How do you cover a protein surface where oily side chains lie among charged groups and exposed backbone? Burying hydrocarbon is generally favorable, but a polar group taken out of water needs a new partner. That is the problem posed by this site on a head-tail connector protein from Sphingomonas.

The target sequence: MTELVALSDIKNDLGLDPGATDQDARIKRLIKAARRSVEKRIGYSVVGDEPTIPVDDIDVVRQAICLIVATWFALPEGVSVDGRAGSAELPLGVSWLLDPVAKWAED

Our starting minibinder, with 88 residues and three helices: SEYKKIKRKILSDLTKKFFRIVRLGRSKDEKVSEKDLEEAIEALQNYLKKVKEYFEKKGDKEKAEQAEKMSEFVDEIFKFILERYRKR

Computed backbone of the complex, before any changes:
């Protein structure tokens, strides 16, 4: 099972030439890291042969991953806001999207 | 619910605005100016101000505070984007 958010979609959103591959490895790492962070927050898996995420929540999770990738990619490679390298810390505002779809959430 | 849909719309709009800023800041097109970057960042800041005001009126102080923190984050990103542009 491939990532829920495709590399090509992120490159299109960034305005990158589909044939330009100089950022591909970085973007792939960001997509993977964003997906893992989202899965940890919501308590569902979104990839693999038997993802556990409710079907109706897939679009919300896709949007969250895109937002996370956009905000992380905005920083120069190797630079952290406030000097943190926290792998579990999500960009501000992502909780608005994810908390209602988390396994333990009440709307 | 209407509140859930509004939050999703806000985050979709934020995503688009962040991608636009990153695209402009990394553009090799000589037609992209520092003013274009400043205008894109200002547009995001104005949007976040409206988002903060919306949640303040709804009494959701946590989300209003998150909008303010995102505005601070945008200011930090602007510094890095400007530095890269000026080093070209």

The structures are computed, and every gain or loss in binding is a prediction rather than a measurement.

What happens with K63L and A67V, both in the binder's third helix?

Prediction: This design ranks far higher. L63 lies against target W96, as the lysine does, while V67 rests on a ring that alanine only grazes. Better nonpolar cover for the tryptophan is a plausible reason, though we cannot divide the credit. Both swaps carry forward.

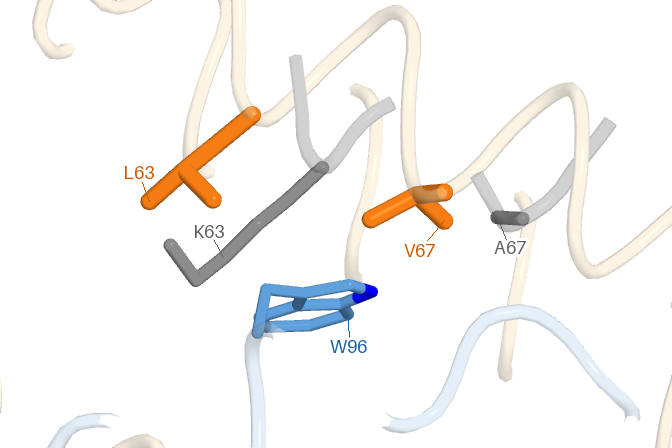
K63L and A67V beside target W96, with old side chains gray, new ones orange and target residues blue. In every panel, a dashed line is a polar contact in that particular model; a bond that most other predictions lack is treated as absent in the text.

What about L14K and F18T in the first helix, with R84H in the third?

Prediction: It ranks far lower. Before the swaps, binder L14 touches target L67, F18 covers target L67, A70 and T71, and R84 has no steady partner. The variant cannot be placed reliably, so we can only infer that this largely nonpolar patch suits neither added charge nor reduced bulk.

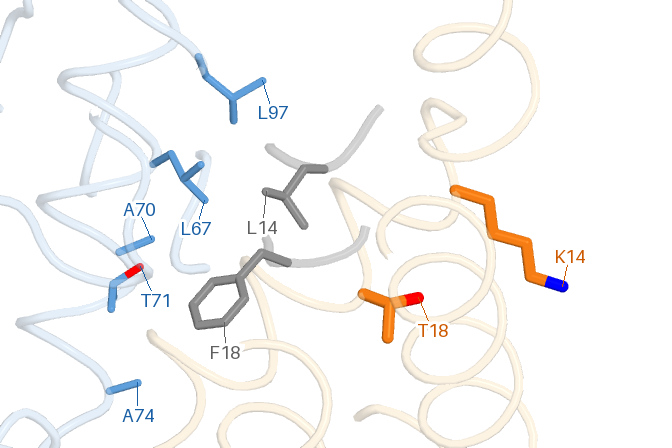
F18T and L14K laid onto the earlier design's pose, near target L67, A70 and T71.

How does M70L, in the third helix, fare alone?

Prediction: It is predicted to bind better. Methionine touches target L92, V94 and W96, whereas leucine sits against G93. Elsewhere, binder R8, F19 and I77 pick up target P100, I10 and L75, respectively, while contacts with target L92 disappear. Perhaps the less flexible leucine lets the whole interface settle differently. M70L joins the best design so far.

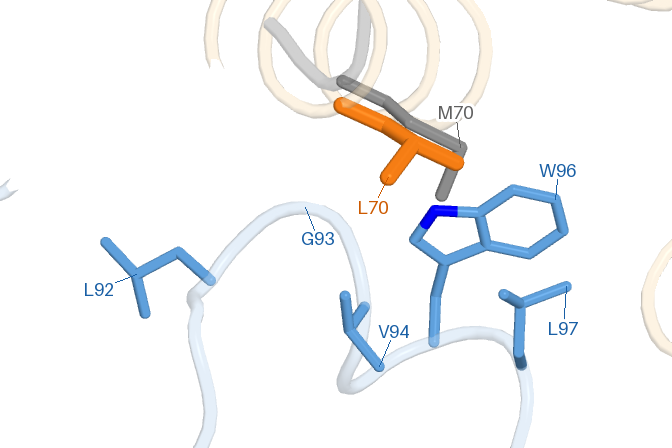
M70L with target L92, G93, V94 and W96.

Suppose we combine R26N in the first helix with L70Q and F80I in the third?

Prediction: The combination ranks much worse. N26 trades contact with target F73 for a hydrogen bond to the backbone of target L14, and Q70 bonds to that of L92. I80 keeps target P76 but loses L75 and V79. The new bonds may not repay the cost of burying polar groups and losing nonpolar contact.

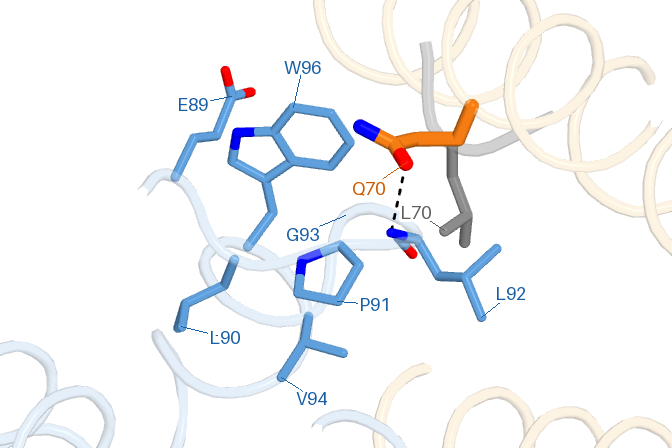
L70Q near target P91, L92 and G93.

What do R8N, F55V and L70S do, one in each helix?

Prediction: They are predicted to destabilize the complex greatly. N8 lacks arginine's salt bridge to target D57, and V55 loses the phenylalanine's contact with target W96. S70 hydrogen-bonds to the backbone of target G93, apparently without making up for these losses.

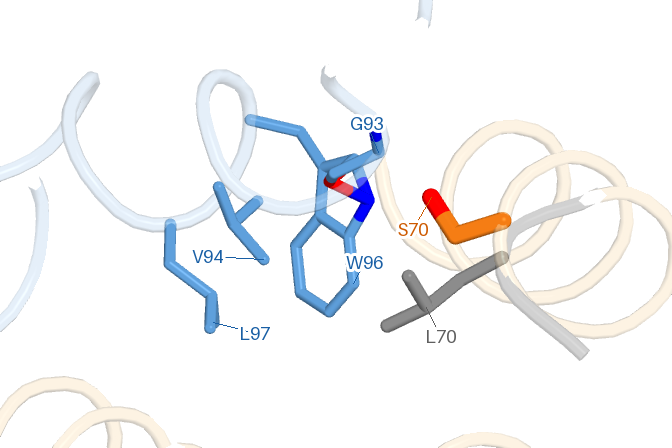
L70S with target G93, V94 and W96.

What if I77V trims one carbon from the third helix?

Prediction: The swap is predicted to be neutral. Valine lets go of target T71 but keeps L75, suggesting that this position need not reach the threonine. The best design so far retains I77.

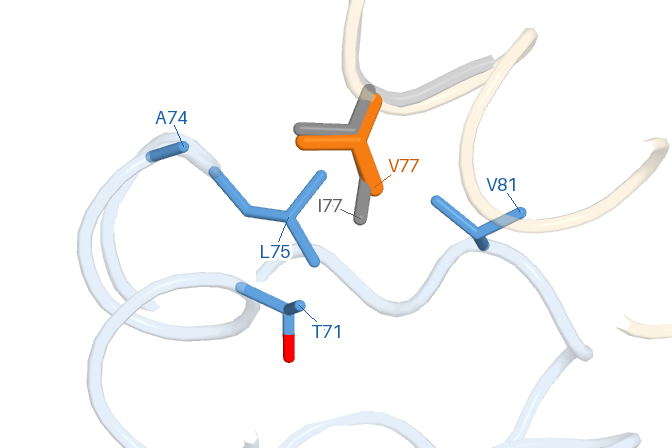
I77V near target T71 and L75.

Where do I10T, L14F and T15Y, all in the first helix, take us?

Prediction: The design ranks far lower. Beforehand, binder I10 touches target W96 and L97, while binder L14 and T15 meet target L67. Two new rings might crowd that leucine, but with no dependable model of the complex, this is a guess.

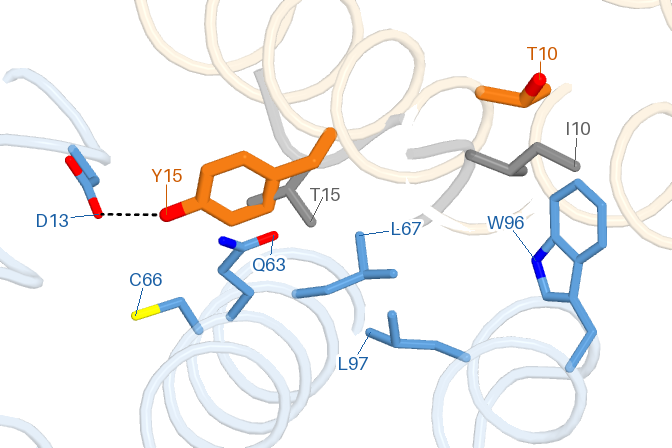
T15Y and I10T with target C66, L67, W96 and L97.

And I10Q and S12T in the first helix, with Q66E in the third?

Prediction: These are predicted to bind much worse. Q10 keeps target W96 but loses L97, E66 puts a charge against W96 in place of a neutral amide, and binder K7 leaves that ring. T12 gains a hydrogen bond to target Q63. More polar surroundings for the tryptophan may be the trouble.

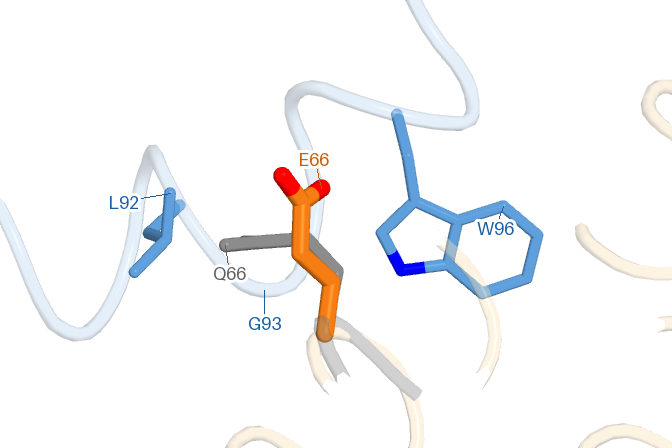
Q66E beside target L92, G93 and W96.

How do K4R, R8L and F19N play out along the first helix?

Prediction: The design ranks about the same and is set aside. L8 gives up the salt bridge to target D57, but R4 forms one, possibly compensating. N19 only brushes target D13, L14 and A70, which phenylalanine rests against. Either that ring is dispensable or gains elsewhere mask its loss.

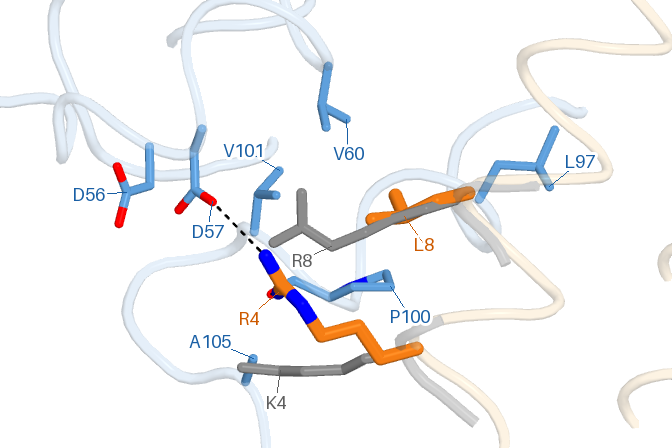
R8L and K4R with target D57, V60 and P100.

What does V74L do in the third helix?

Prediction: Predicted binding is essentially unchanged, and V74 stays. Valine has no lasting target contact and leucine only skims target T71, so the added carbon seems to have little to work with.

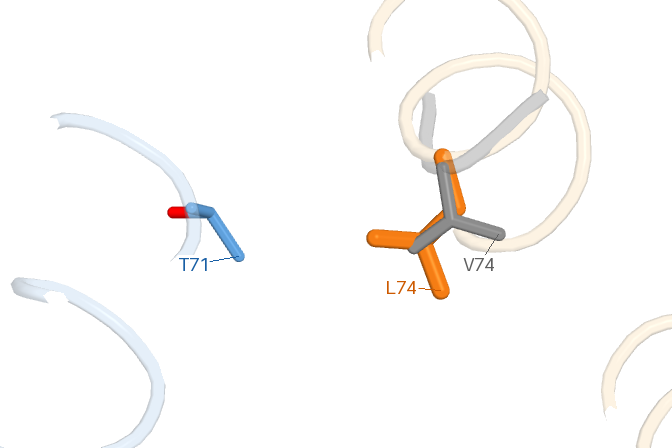
V74L beside target T71.

What would you expect from S12T with F18Q, both in the first helix?

Prediction: The pair is predicted to be strongly deleterious, and no trustworthy bound arrangement emerges. Before the swaps, S12 hardly meets target Q63, whereas F18 spans target L67, A70 and T71. Losing the ring is the likelier cause, though this design does not isolate it.

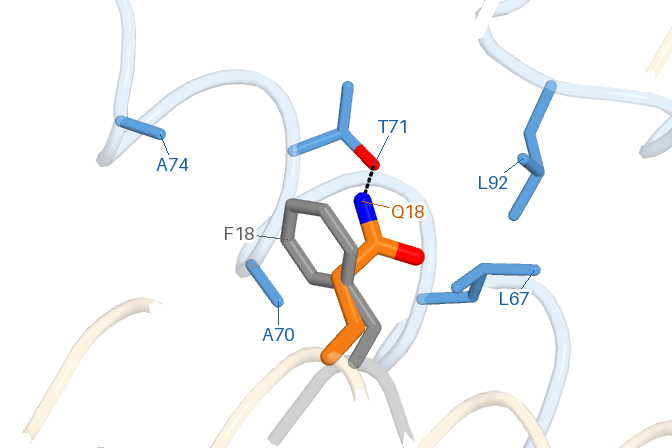
F18Q near target L67, A70 and T71.

Now what if I77V comes with its third-helix neighbor F80I?

Prediction: This ranks lower. V77 only grazes target A74 and L75, and I80 holds target P76 while losing L75 and V79. Since I77V alone is neutral, suspicion falls on F80I, at least in this pairing: isoleucine probably cannot span the loop as a ring does.

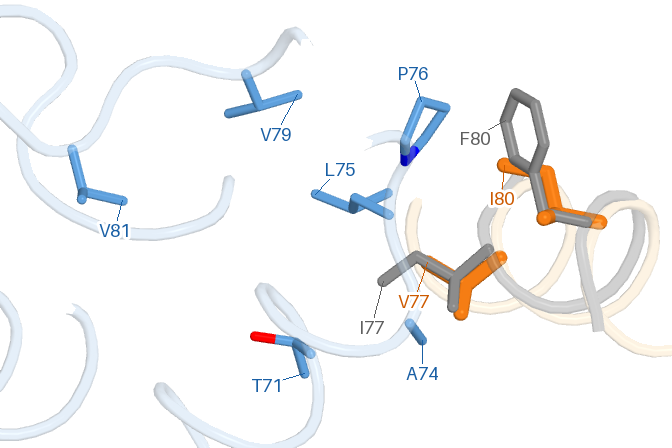
F80I and I77V with target A74, L75, P76 and V79.

And if I77V is paired with S12T instead?

Prediction: It ranks level with the best design so far, so neither swap is kept. T12 hydrogen-bonds to target Q63, with no evident benefit, and V77 retains target L75. Tolerance of S12T here strengthens the case against F18Q in the earlier pair.

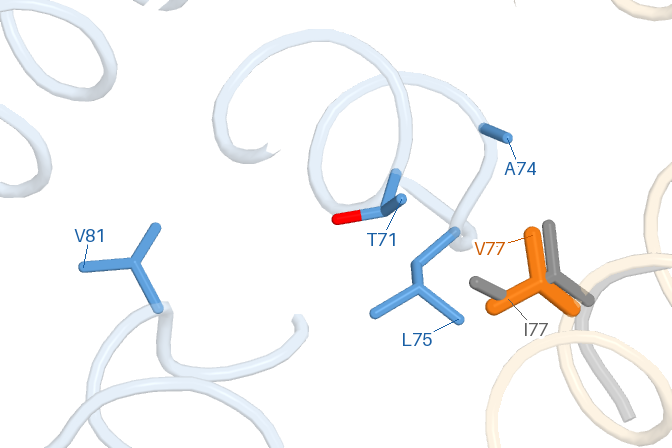
I77V with target T71, A74, L75 and V81.

What follows from combining F18Q and F80I?

Prediction: The design is predicted to bind far worse. Q18 still touches target L67, A70 and T71, while I80 keeps target L75 and P76 but loses V79. The contacts alone hardly explain so large a drop. Presumably an amide is a poor substitute for a nonpolar ring, even among the same neighbors.

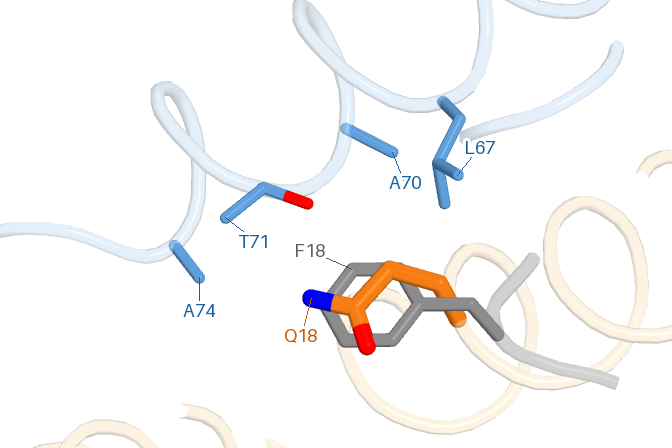
F18Q with target L67, A70, T71 and A74.

How about I10V and F19L in the first helix, with E62D in the third?

Prediction: This design ranks higher, and all three swaps carry forward. V10 preserves contact with target W96 and L97. L19 keeps target D13 but gives up target I10, L14, C66 and A70, and neither acid at position 62 steadily touches the target. These contacts do not explain the gain.

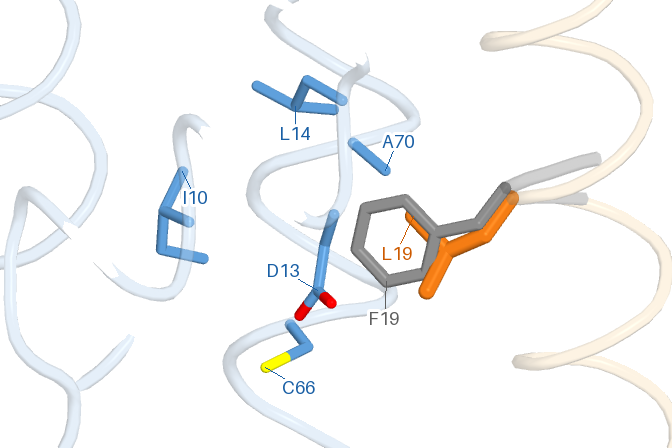
F19L with target I10, D13, L14, C66 and A70.

What does K7W bring to the first helix?

Prediction: It ranks far worse, so K7 stays. Lysine lies along target W96 and P100 and forms a salt bridge with D99. Tryptophan adds target L97 but forfeits that bridge, and binder S1 and K4 lose target D107. Lysine's hydrocarbon stem and charged tip seem better matched to this mixed surface.

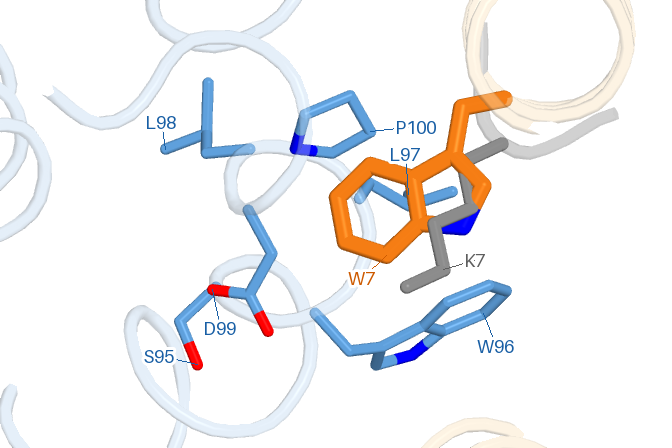
K7W near target W96, L97, D99 and P100.

The best design overall carries I10V, F19L, E62D, K63L, A67V and M70L. It is predicted to bind far better than the start, and its interface is modelled with confidence.

Its sequence: SEYKKIKRKVLSDLTKKFLRIVRLGRSKDEKVSEKDLEEAIEALQNYLKKVKEYFEKKGDKDLAEQVEKLSEFVDEIFKFILERYRKR

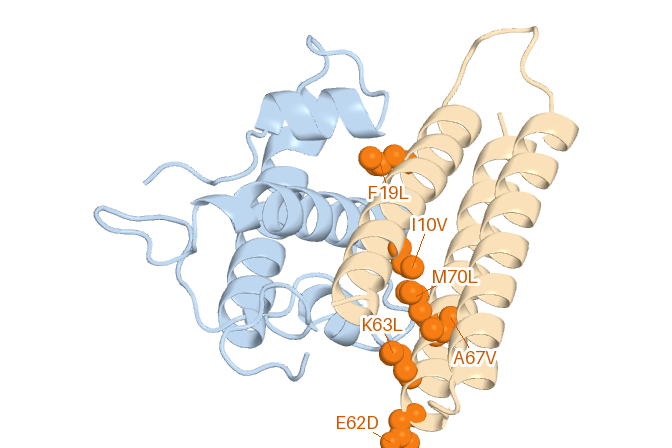
The whole final complex, with the target pale blue, the binder pale orange and side chains that differ from the start as orange spheres.

So what does this target want from a binder? The predictions favor nonpolar cover for target W96, supplied by binder V10, F55, L63 and V67, with leucine at position 70 against target G93. They favor phenylalanine at binder position 18, alongside binder L14, over the target helix bearing L67, and another at position 80 across target L75, P76 and V79. Near target D99 and D57 they favor positive side chains, here K7 and R8.

Binder positions 12, 74 and 77 appear to tolerate conservative swaps, and position 19 need not be aromatic. Although many swaps come bundled, the predictions argue against polar replacements at positions 10, 18 and 70, against giving up the rings at 18 and 80, and against tryptophan at 7. None of the designs that trade nonpolar side chains for new hydrogen bonds ranks higher.